Researcher: The target is a winged helix DNA-binding domain-containing protein from Microbacterium.

Target sequence: MSDVARFLPLSHRSPDDVTTPDRRAQIAALLALAAPVFDAASSDRRRAFLDEAGLSRDIGGGAALGEVADEIAQGRRRSIRELTAVTRAYLGLPGDRPPLPFDIAGAVALAAGAKAPFARRAAIAGHTVRATDAGWTFGRGPEISASADDIVAFLTGVSDTPPRRTRIS

Starting antibody Fv, numbered sequentially along each chain: VH: QVQLVQSGAEVKKPGASVKVSCKASGYIFEDIVFHWVRQAPGQGLEWMGETYLARNYATYNEKFKGKATMTRDTSTSTAYMELSSLRSEDTAVYYCTILDSEYNSYGYWGQGTLVTVSS VL: DIVMTQTPLSLSVTPGQPASISCRSSQSLLNPFGQYSLEWYLQKPGQSPKLLIYKASNRASGVPDRFSGSGSGTDFTLKISRVEAEDVGVYYCFQYLHYPITFGQGTKLEIK

Folding the sequences together gives this model.
Amino acid sequence: MSDVARFLPLSHRSPDDVTTPDRRAQIAALLALAAPVFDAASSDRRRAFLDEAGLSRDIGGGAALGEVADEIAQGRRRSIRELTAVTRAYLGLPGDRPPLPFDIAGAVALAAGAKAPFARRAAIAGHTVRATDAGWTFGRGPEISASADDIVAFLTGVSDTPPRRTRIS
Amino acid sequence: QVQLVQSGAEVKKPGASVKVSCKASGYIFEDIVFHWVRQAPGQGLEWMGETYLARNYATYNEKFKGKATMTRDTSTSTAYMELSSLRSEDTAVYYCTILDSEYNSYGYWGQGTLVTVSS
Amino acid sequence: DIVMTQTPLSLSVTPGQPASISCRSSQSLLNPFGQYSLEWYLQKPGQSPKLLIYKASNRASGVPDRFSGSGSGTDFTLKISRVEAEDVGVYYCFQYLHYPITFGQGTKLEIK
């Protein structure tokens, strides 16, 4: 069993705040980061992004992504599952994209680590996983590491490359 | 047991450019991230941006977009920061630092590179 | 941008007496794994910054146990139980949870 599940929130500040985190702001922020690449892409690539992000039903396919982000921010509450879908779509963008915001990457890694298929959980079992840029860690044991993007890509299935310790000197 | 060694002090005239280097040596992993921090005389520390050793990508503090260009050479474990169109306000010490699991956060800093811009 | 506010900005302490420095962030520094992305540094005159405390409360290797960090959410404190002459310099808090990465203004510690 993955150690990631041990980090689920337990604090009581407000019943609504603790029990049902709202991901609207994080989704909107991620869509704003995606907008330059998305808005310049072909209609086929824009549709593929929206399908992967789970946004095709909510938003018309012709809208600029910044407008989509604004509508999400002002709309209904959004779940970690919805943030994960947007994150997967984001990671599929060309390599010119900015890295995931560290808090978004951490939240998705925590959720995806708990729900990843057995083979992926087994690849990190018994290790401390460290995000070399974001600085957060989870699990116990000998360290393995990758960028936050790569950890999230692995746990969500966007990439098959597991975190690893690659020494160059 | 990591060492960050920066290039030497520079004196430049306004309008020139300068390129500062930061070489990492010792027990180095390919997934490290270099950060650049400036300190104007008598002032505090200010984060300028970062570059990844393994990726040709940099994230900039908006304040320094257009002023700084951050690159790296993966084969020599060296980060570079070029400052263009220098002004007297760019006079500062420029530090590099890294984050890696072996370093307990941002525990390793270069010695700093003084860049002086004067006419 | 996350604003990091240190108080006091200057501190004069008799050797052997305690010192306390406060750092407040404009947003929570709690990451999803229950860790605080908050560090404390000491920059002695003419030197590079040196790490004292990472993740709000953990002493870096080689840091004397008279240094301790505490706090949560947005409010953090660095304490020196007995100030020594070698503790002179400027203390900075530093957050790396949110871009852009930001430092506090610094607290200059002097011996009285």
């Amino acid at each position: 069993m993955s150690d990631v599940a041990r980090f689920l929130p337990l604090s009581h500040r407000s019943p609504d705040d603790v029990t049902t985190p709202d991901r609207r702001a994080q989704i909107a922020a991620l869509l704003a980061l995606a907008a330059p690449v998305f808005d310049a892409a072909s209609s086929d690539r824009r549709r593929a992004f929206l399908d992967e992000a789970g946004l095709s039903r909510d938003i018309g396919g012709g809208a600029a992504l910044g407008e989509v982000a604004d509508e999400i921010a002002q709309g209904r509450r959004r779940s970690i599952r919805e943030l994960t879908a947007v994150t997967r779509a984001y990671l599929g963008l060309p390599g010119d994209r900015p890295p995931l915001p560290f808090d978004i990457a951490g939240a998705v890694a925590l959720a995806a680590g708990a729900k990843a298929p057995f083979a992926r959980r087994a690849a990190i079992a018994g290790h401390t996983v460290r995000a070399t840029d974001a600085g957060w860690t989870f699990g116990r044991g000998p360290e393995i590491s990758a960028s936050a993007d790569d950890i999230v890509a692995f746990l969500t299935g966007v990439s098959d490359t597991p975190p690893r310790r690659t020494r160059i000197s | 047991q990591v060492q960050l060694v920066q290039s030497g002090a520079e004196v430049k005239k306004p309008g020139a450019s300068v390129k500062v280097s930061c070489k990492a040596s010792g027990y180095i992993f390919e997934d490290i991230v270099f950060h650049w921090v400036r300190q104007a005389p008598g002032q505090g520390l200010e984060w300028m941006g970062e570059t990844y050793l393994a990726r040709n990508y940099a994230t900039y503090n908006e304040k320094f977009k257009g002023k700084a260009t951050m690159t790296r050479d993966t084969s020599t474990s060296t980060a570079y920061m070029e400052l263009s169109s220098l002004r007297s306000e760019d006079t500062a010490v420029y530090y590099c630092t890294i984050l890696d699991s072996e370093y307990n956060s941002y525990g390793y800093w270069g010695q700093g590179t003084l860049v002086t811009v004067s006419s | 941008d996350i604003v990091m506010t240190q108080t006091p900005l200057s501190l004069s302490v008799t050797p052997g007496q305690p010192a306390s420095i406060s750092c407040r962030s404009s947003q929570s520094l709690l990451n999803p794994f229950g860790q605080y992305s908050l560090e404390w540094y000491l920059q002695k005159p003419g030197q590079s910054p040196k790490l004292l405390i990472y993740k709000a409360s953990n002493r870096a290797s080689g840091v004397p146990d008279r240094f301790s960090g505490s706090g949560s959410g947005t409010d953090f404190t660095l304490k020196i139980s007995r100030v020594e002459a070698e503790d002179v310099g400027v203390y900075y808090c530093f957050q790396y949870l949110h871009y852009p990465i930001t430092f506090g203004q610094g607290t200059k510690l002097e011996i009285k």

Modeller: All structures and binding outcomes here are predictions from a model, and none is an experimental measurement.

Researcher: What does light-chain Y96F, in CDR-L3, do?

Modeller: It is predicted to be neutral, so the starting sequence remains the working design. The tyrosine rests against the target's A134, whereas phenylalanine only grazes F102 and the D133 to G135 loop. A few contacts shift elsewhere, including the loss of light-chain K55's hydrogen bond to the backbone of target G135. The tyrosine hydroxyl seems dispensable.

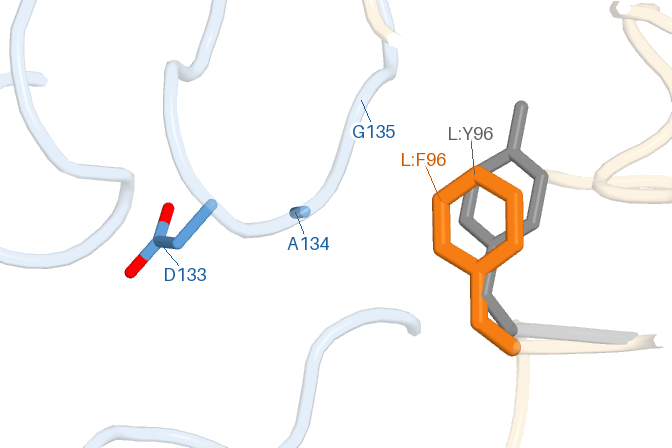
Light-chain Y96F beside target D133, A134 and G135, with the old side chain gray, the new one orange and the target's residues blue. Here and below, any dashes link polar atoms that lie close in one sampled model; the text goes by what most predictions agree on, which may be fewer bonds.

Researcher: How about heavy-chain F29E, in CDR-H1?

Modeller: The modelled interaction gets far weaker, and the change is dropped. The phenylalanine lies against the target's R165, T166 and R167, and with glutamate there is no reliable pose. An acid might seem a natural partner for two arginines, but their long side chains also offer surfaces for a ring to cover, which probably matters more here.

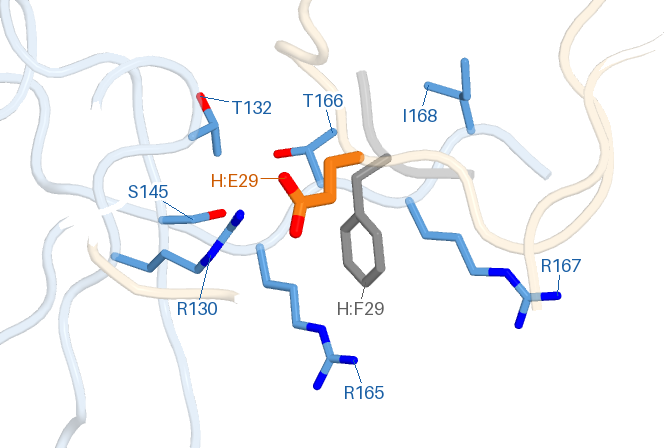
Heavy-chain F29E with target R165, T166 and R167.

Researcher: And heavy-chain I28V, next door?

Modeller: It comes out behind in the prediction and is not kept. The isoleucine nestles against target I168, and their backbones share a hydrogen bond. Valine loses both contacts and merely brushes R167 and S169. It is only one carbon smaller, but that extra nonpolar reach may hold the two backbones together.

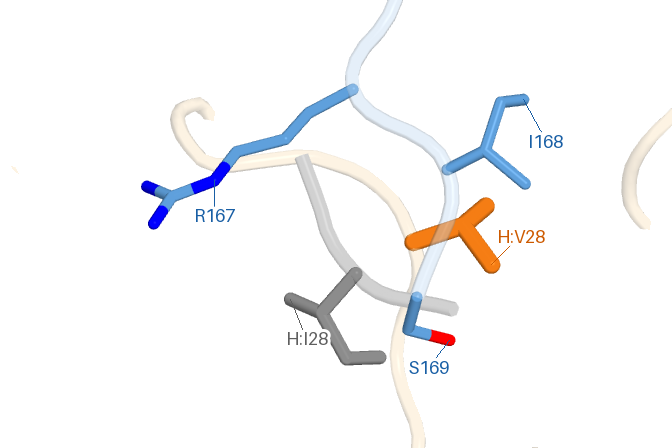
Heavy-chain I28V with target R167, I168 and S169.

Researcher: What happens with heavy-chain Y27W/Y57V?

Modeller: The pair is predicted to be very harmful, so the working design stands. Y27, in CDR-H1, leans on target R167, while Y57, in CDR-H2, covers R97, P98 and P99. After the changes, the model cannot place the antibody with confidence. Valine offers no flat face for the prolines, and tryptophan may be too bulky, but either change could be responsible.

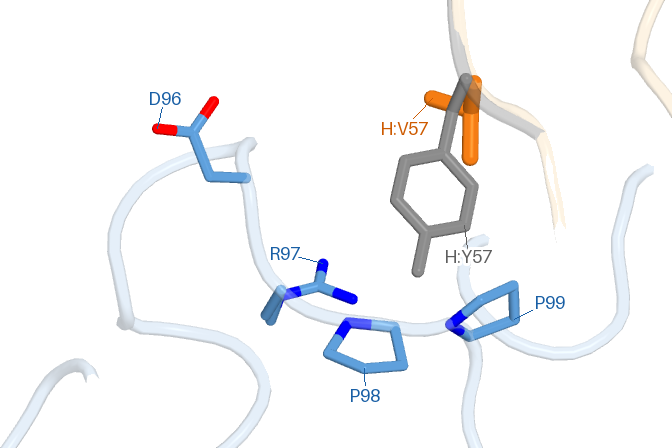
Heavy-chain Y57V with target D96, R97, P98 and P99.

Researcher: What about light-chain P32F, in CDR-L1?

Modeller: That design is predicted to bind much more weakly and is set aside. The proline fits against D103, G106 and A107 on a target helix, and phenylalanine gives no trustworthy pose. Glycine and alanine let a partner come close to the helix backbone, so a large ring plausibly has too little room.

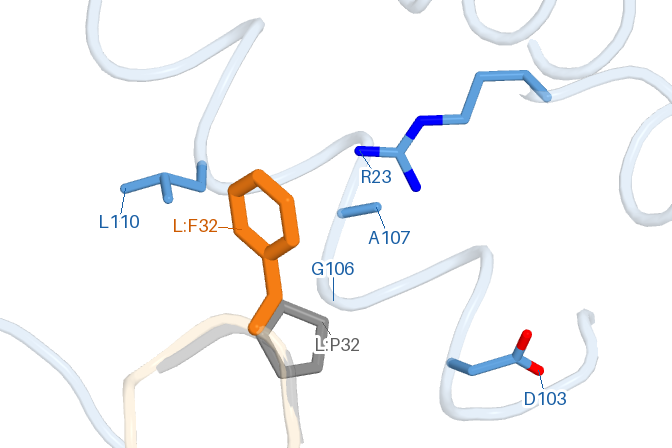
Light-chain P32F with target D103, G106, A107 and L110.

Researcher: Back in CDR-L3, how does light-chain Y96K fare?

Modeller: It comes out about level in the prediction, leaving the working design unchanged. Lysine replaces the ring's packing on target A134 with a hydrogen bond to that residue's backbone. Heavy-chain N104 gains hydrogen bonds to target R130 and A131, while light-chain K55 again loses its bond to G135. With tyrosine, phenylalanine and lysine performing alike, this position looks tolerant.

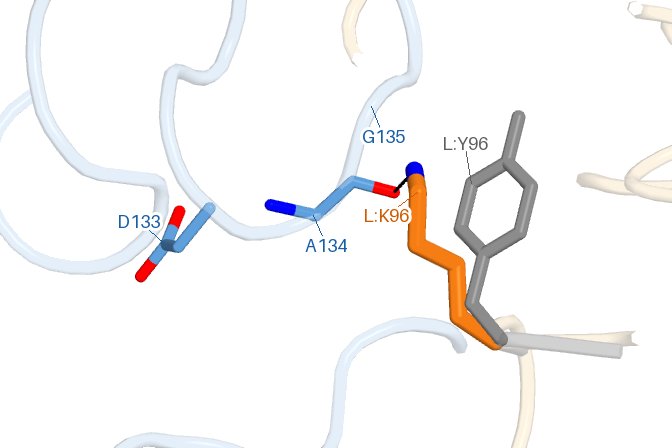
Light-chain Y96K with target D133, A134 and G135.

Researcher: What is the effect of heavy-chain G26F, in CDR-H1?

Modeller: It is predicted to be strongly deleterious and is discarded. The glycine's backbone hydrogen-bonds to target S169, and the phenylalanine design has no dependable pose. Glycine can adopt backbone angles that other residues resist, so the change may distort the loop or crowd the target's tail.

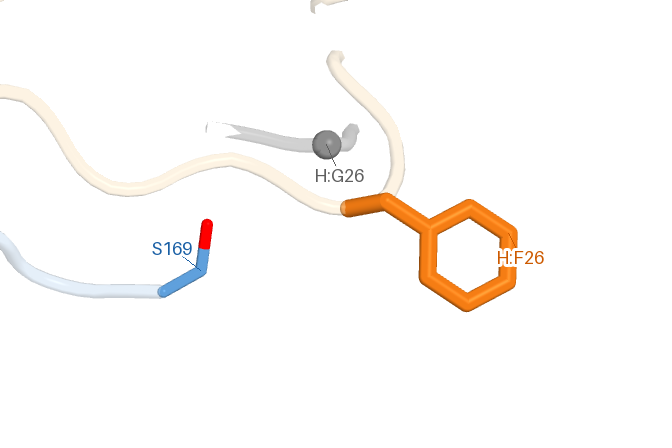
Heavy-chain G26F beside target S169.

Researcher: And light-chain N31V/K55L, in CDR-L1 and CDR-L2?

Modeller: Together they fall far behind in the prediction, and neither is kept. N31 only skims target W136, and K55 bonds to the G135 backbone; with both replaced, the pose is uncertain. Neither new side chain can hydrogen-bond. Still, both designs at light-chain position 96 lose the K55 bond at no clear cost, so that loss alone is an unlikely explanation.

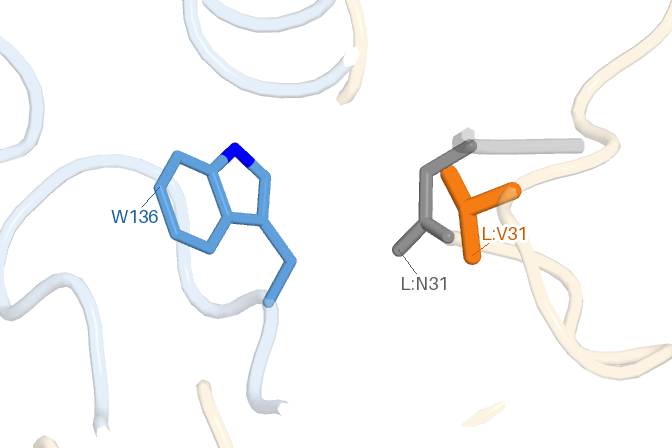
Light-chain N31V beside target W136.

Researcher: What comes of light-chain P32V/L97Y?

Modeller: The modelled interaction gets stronger, and this becomes the working design. Valine keeps the proline's contacts with target G106 and A107, trading D103 for L110. In CDR-L3, leucine packs against target D103, whereas tyrosine sits only loosely by F102 and D103. Heavy-chain Y57 also extends to target D96, and light-chain Y96 to G135. A compact nonpolar residue probably suits the helix where phenylalanine does not, though neither change can take the credit alone.

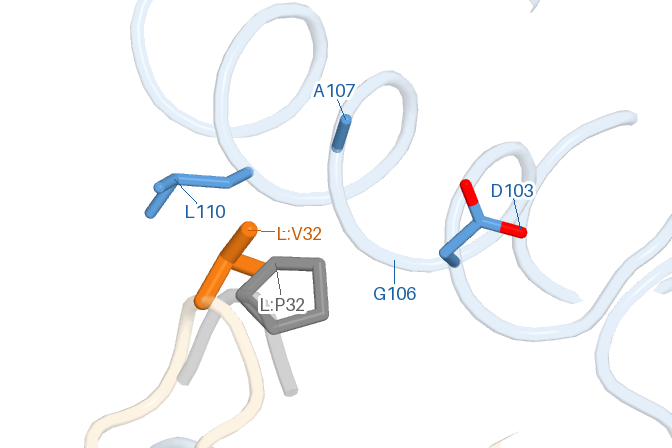
Light-chain P32V with target D103, G106, A107 and L110.

Researcher: On that background, what does light-chain S37M in CDR-L1 do?

Modeller: It is predicted to bind more weakly, so serine stays. Serine has no consistent target contact, while methionine reaches G135 and W136. However, heavy-chain I28 loses its packing and backbone bond with target I168, and heavy-chain Y27 slides from R167 to I168. The added bulk may shift the antibody enough to loosen its hold on the tail.

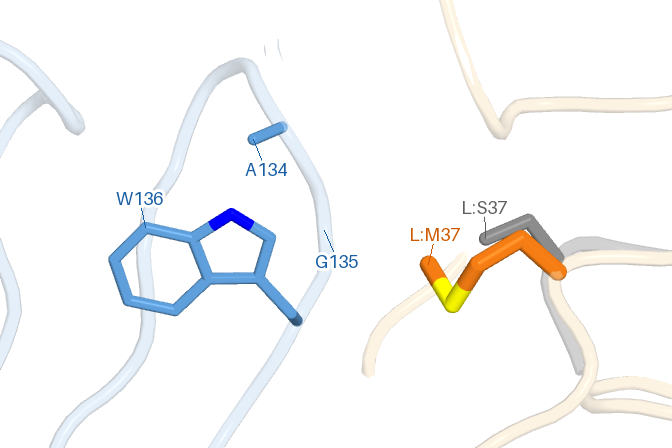
Light-chain S37M with target A134, G135 and W136.

Researcher: How about heavy-chain Y27Q/light-chain H98I?

Modeller: The combination is predicted to be highly deleterious and is not carried forward. Y27 rests on target R167, and H98, in CDR-L3, both touches and hydrogen-bonds to target D103. No convincing pose remains once they change. Glutamine lacks the ring and isoleucine cannot bond to an acid, so either loss, or both, could matter.

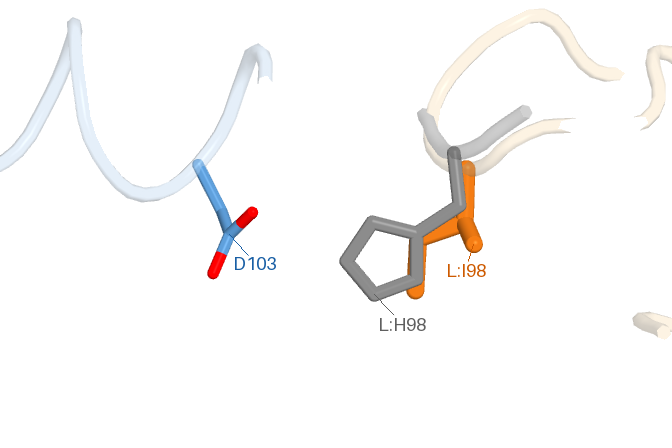
Light-chain H98I beside target D103.

Researcher: What about light-chain Q35E, in CDR-L1?

Modeller: The modelled interaction becomes much weaker, so glutamine is retained. It hydrogen-bonds to both the backbone and side chain of target T137, whereas the glutamate design has no settled pose. The shapes are nearly identical, which points to chemistry: glutamate gives up the amide's hydrogen-bond donor and brings a charge that is costly to bury.

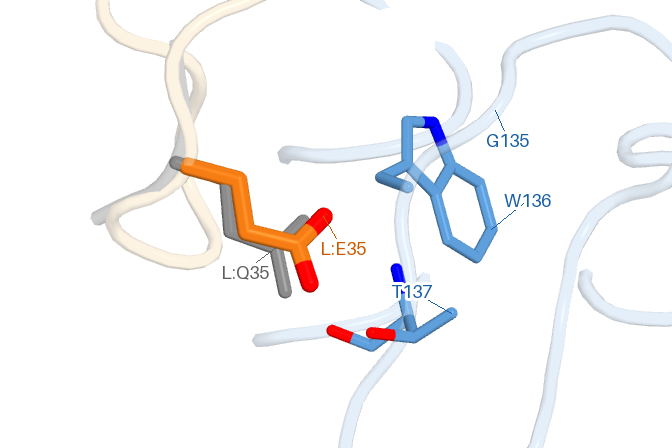
Light-chain Q35E with target G135, W136 and T137.

Researcher: And heavy-chain N56P/Y57L, in CDR-H2?

Modeller: They come out far behind in the prediction, and both are dropped. N56 just brushes target D96, while Y57 spans D96 through P99; the new design cannot be positioned reliably. Both designs that remove this ring fare badly, suggesting that the prolines favor an aromatic partner. Each carries another change, though, and here the new proline could itself bend the loop.

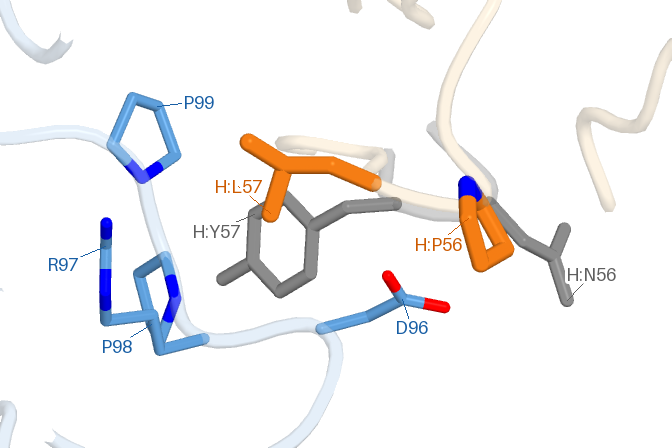
Heavy-chain N56P/Y57L with target D96, R97, P98 and P99.

Researcher: What does light-chain I101L, in CDR-L3, do?

Modeller: It is predicted to be beneficial and joins the working design. Isoleucine makes no lasting target contact, and leucine only lightly touches F102. Meanwhile, heavy-chain R55 loses its salt bridge with target D149, and light-chain K55 its bond to G135. These contacts do not explain the gain.

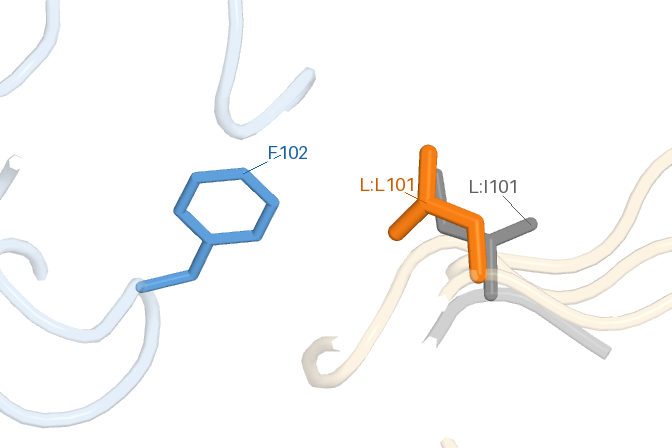
Light-chain I101L beside target F102.

Researcher: Which design is best overall?

Modeller: The one carrying light-chain P32V/L97Y/I101L, which is predicted to bind far more tightly than the start, with a confidently modelled interface.

Its sequence: VH: QVQLVQSGAEVKKPGASVKVSCKASGYIFEDIVFHWVRQAPGQGLEWMGETYLARNYATYNEKFKGKATMTRDTSTSTAYMELSSLRSEDTAVYYCTILDSEYNSYGYWGQGTLVTVSS VL: DIVMTQTPLSLSVTPGQPASISCRSSQSLLNVFGQYSLEWYLQKPGQSPKLLIYKASNRASGVPDRFSGSGSGTDFTLKISRVEAEDVGVYYCFQYYHYPLTFGQGTKLEIK

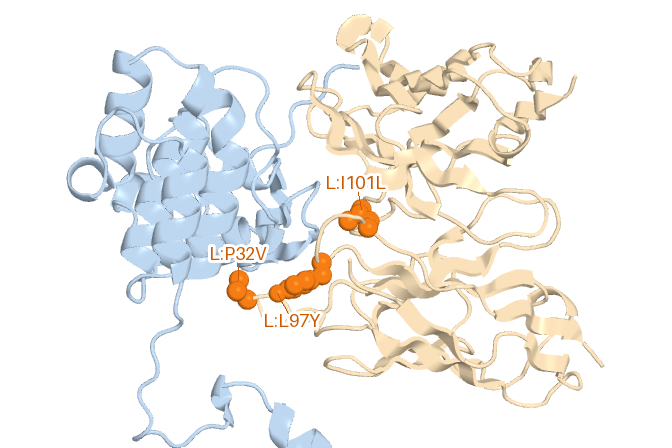
The whole final complex, with the target pale blue, the antibody pale orange and the side chains that differ from the start as orange spheres.

Researcher: What does this target want from a binder?

Modeller: The predictions favor a close fit along its R165 to S169 tail: glycine at heavy-chain 26, isoleucine at 28 and a ring at 29, with the backbones of 28 and 30 bonded to the target. They also support tyrosines at heavy-chain 27 and 57, though that evidence comes from paired changes. Heavy-chain Y52 and D100 meet target D133 and R130, but their importance is untested.

On the light chain, they favor a compact nonpolar residue at 32 against the helix, a neutral amide at 35 for target T137, and leucine at 101. H98 may be worth keeping for target D103, F33 covers a hydrophobic patch around target W136, and position 96 is permissive. The things to avoid are bulk at heavy-chain 26 or light-chain 32 and 37, acids at heavy-chain 29 or light-chain 35, and any new contact that costs the predicted grip on the tail.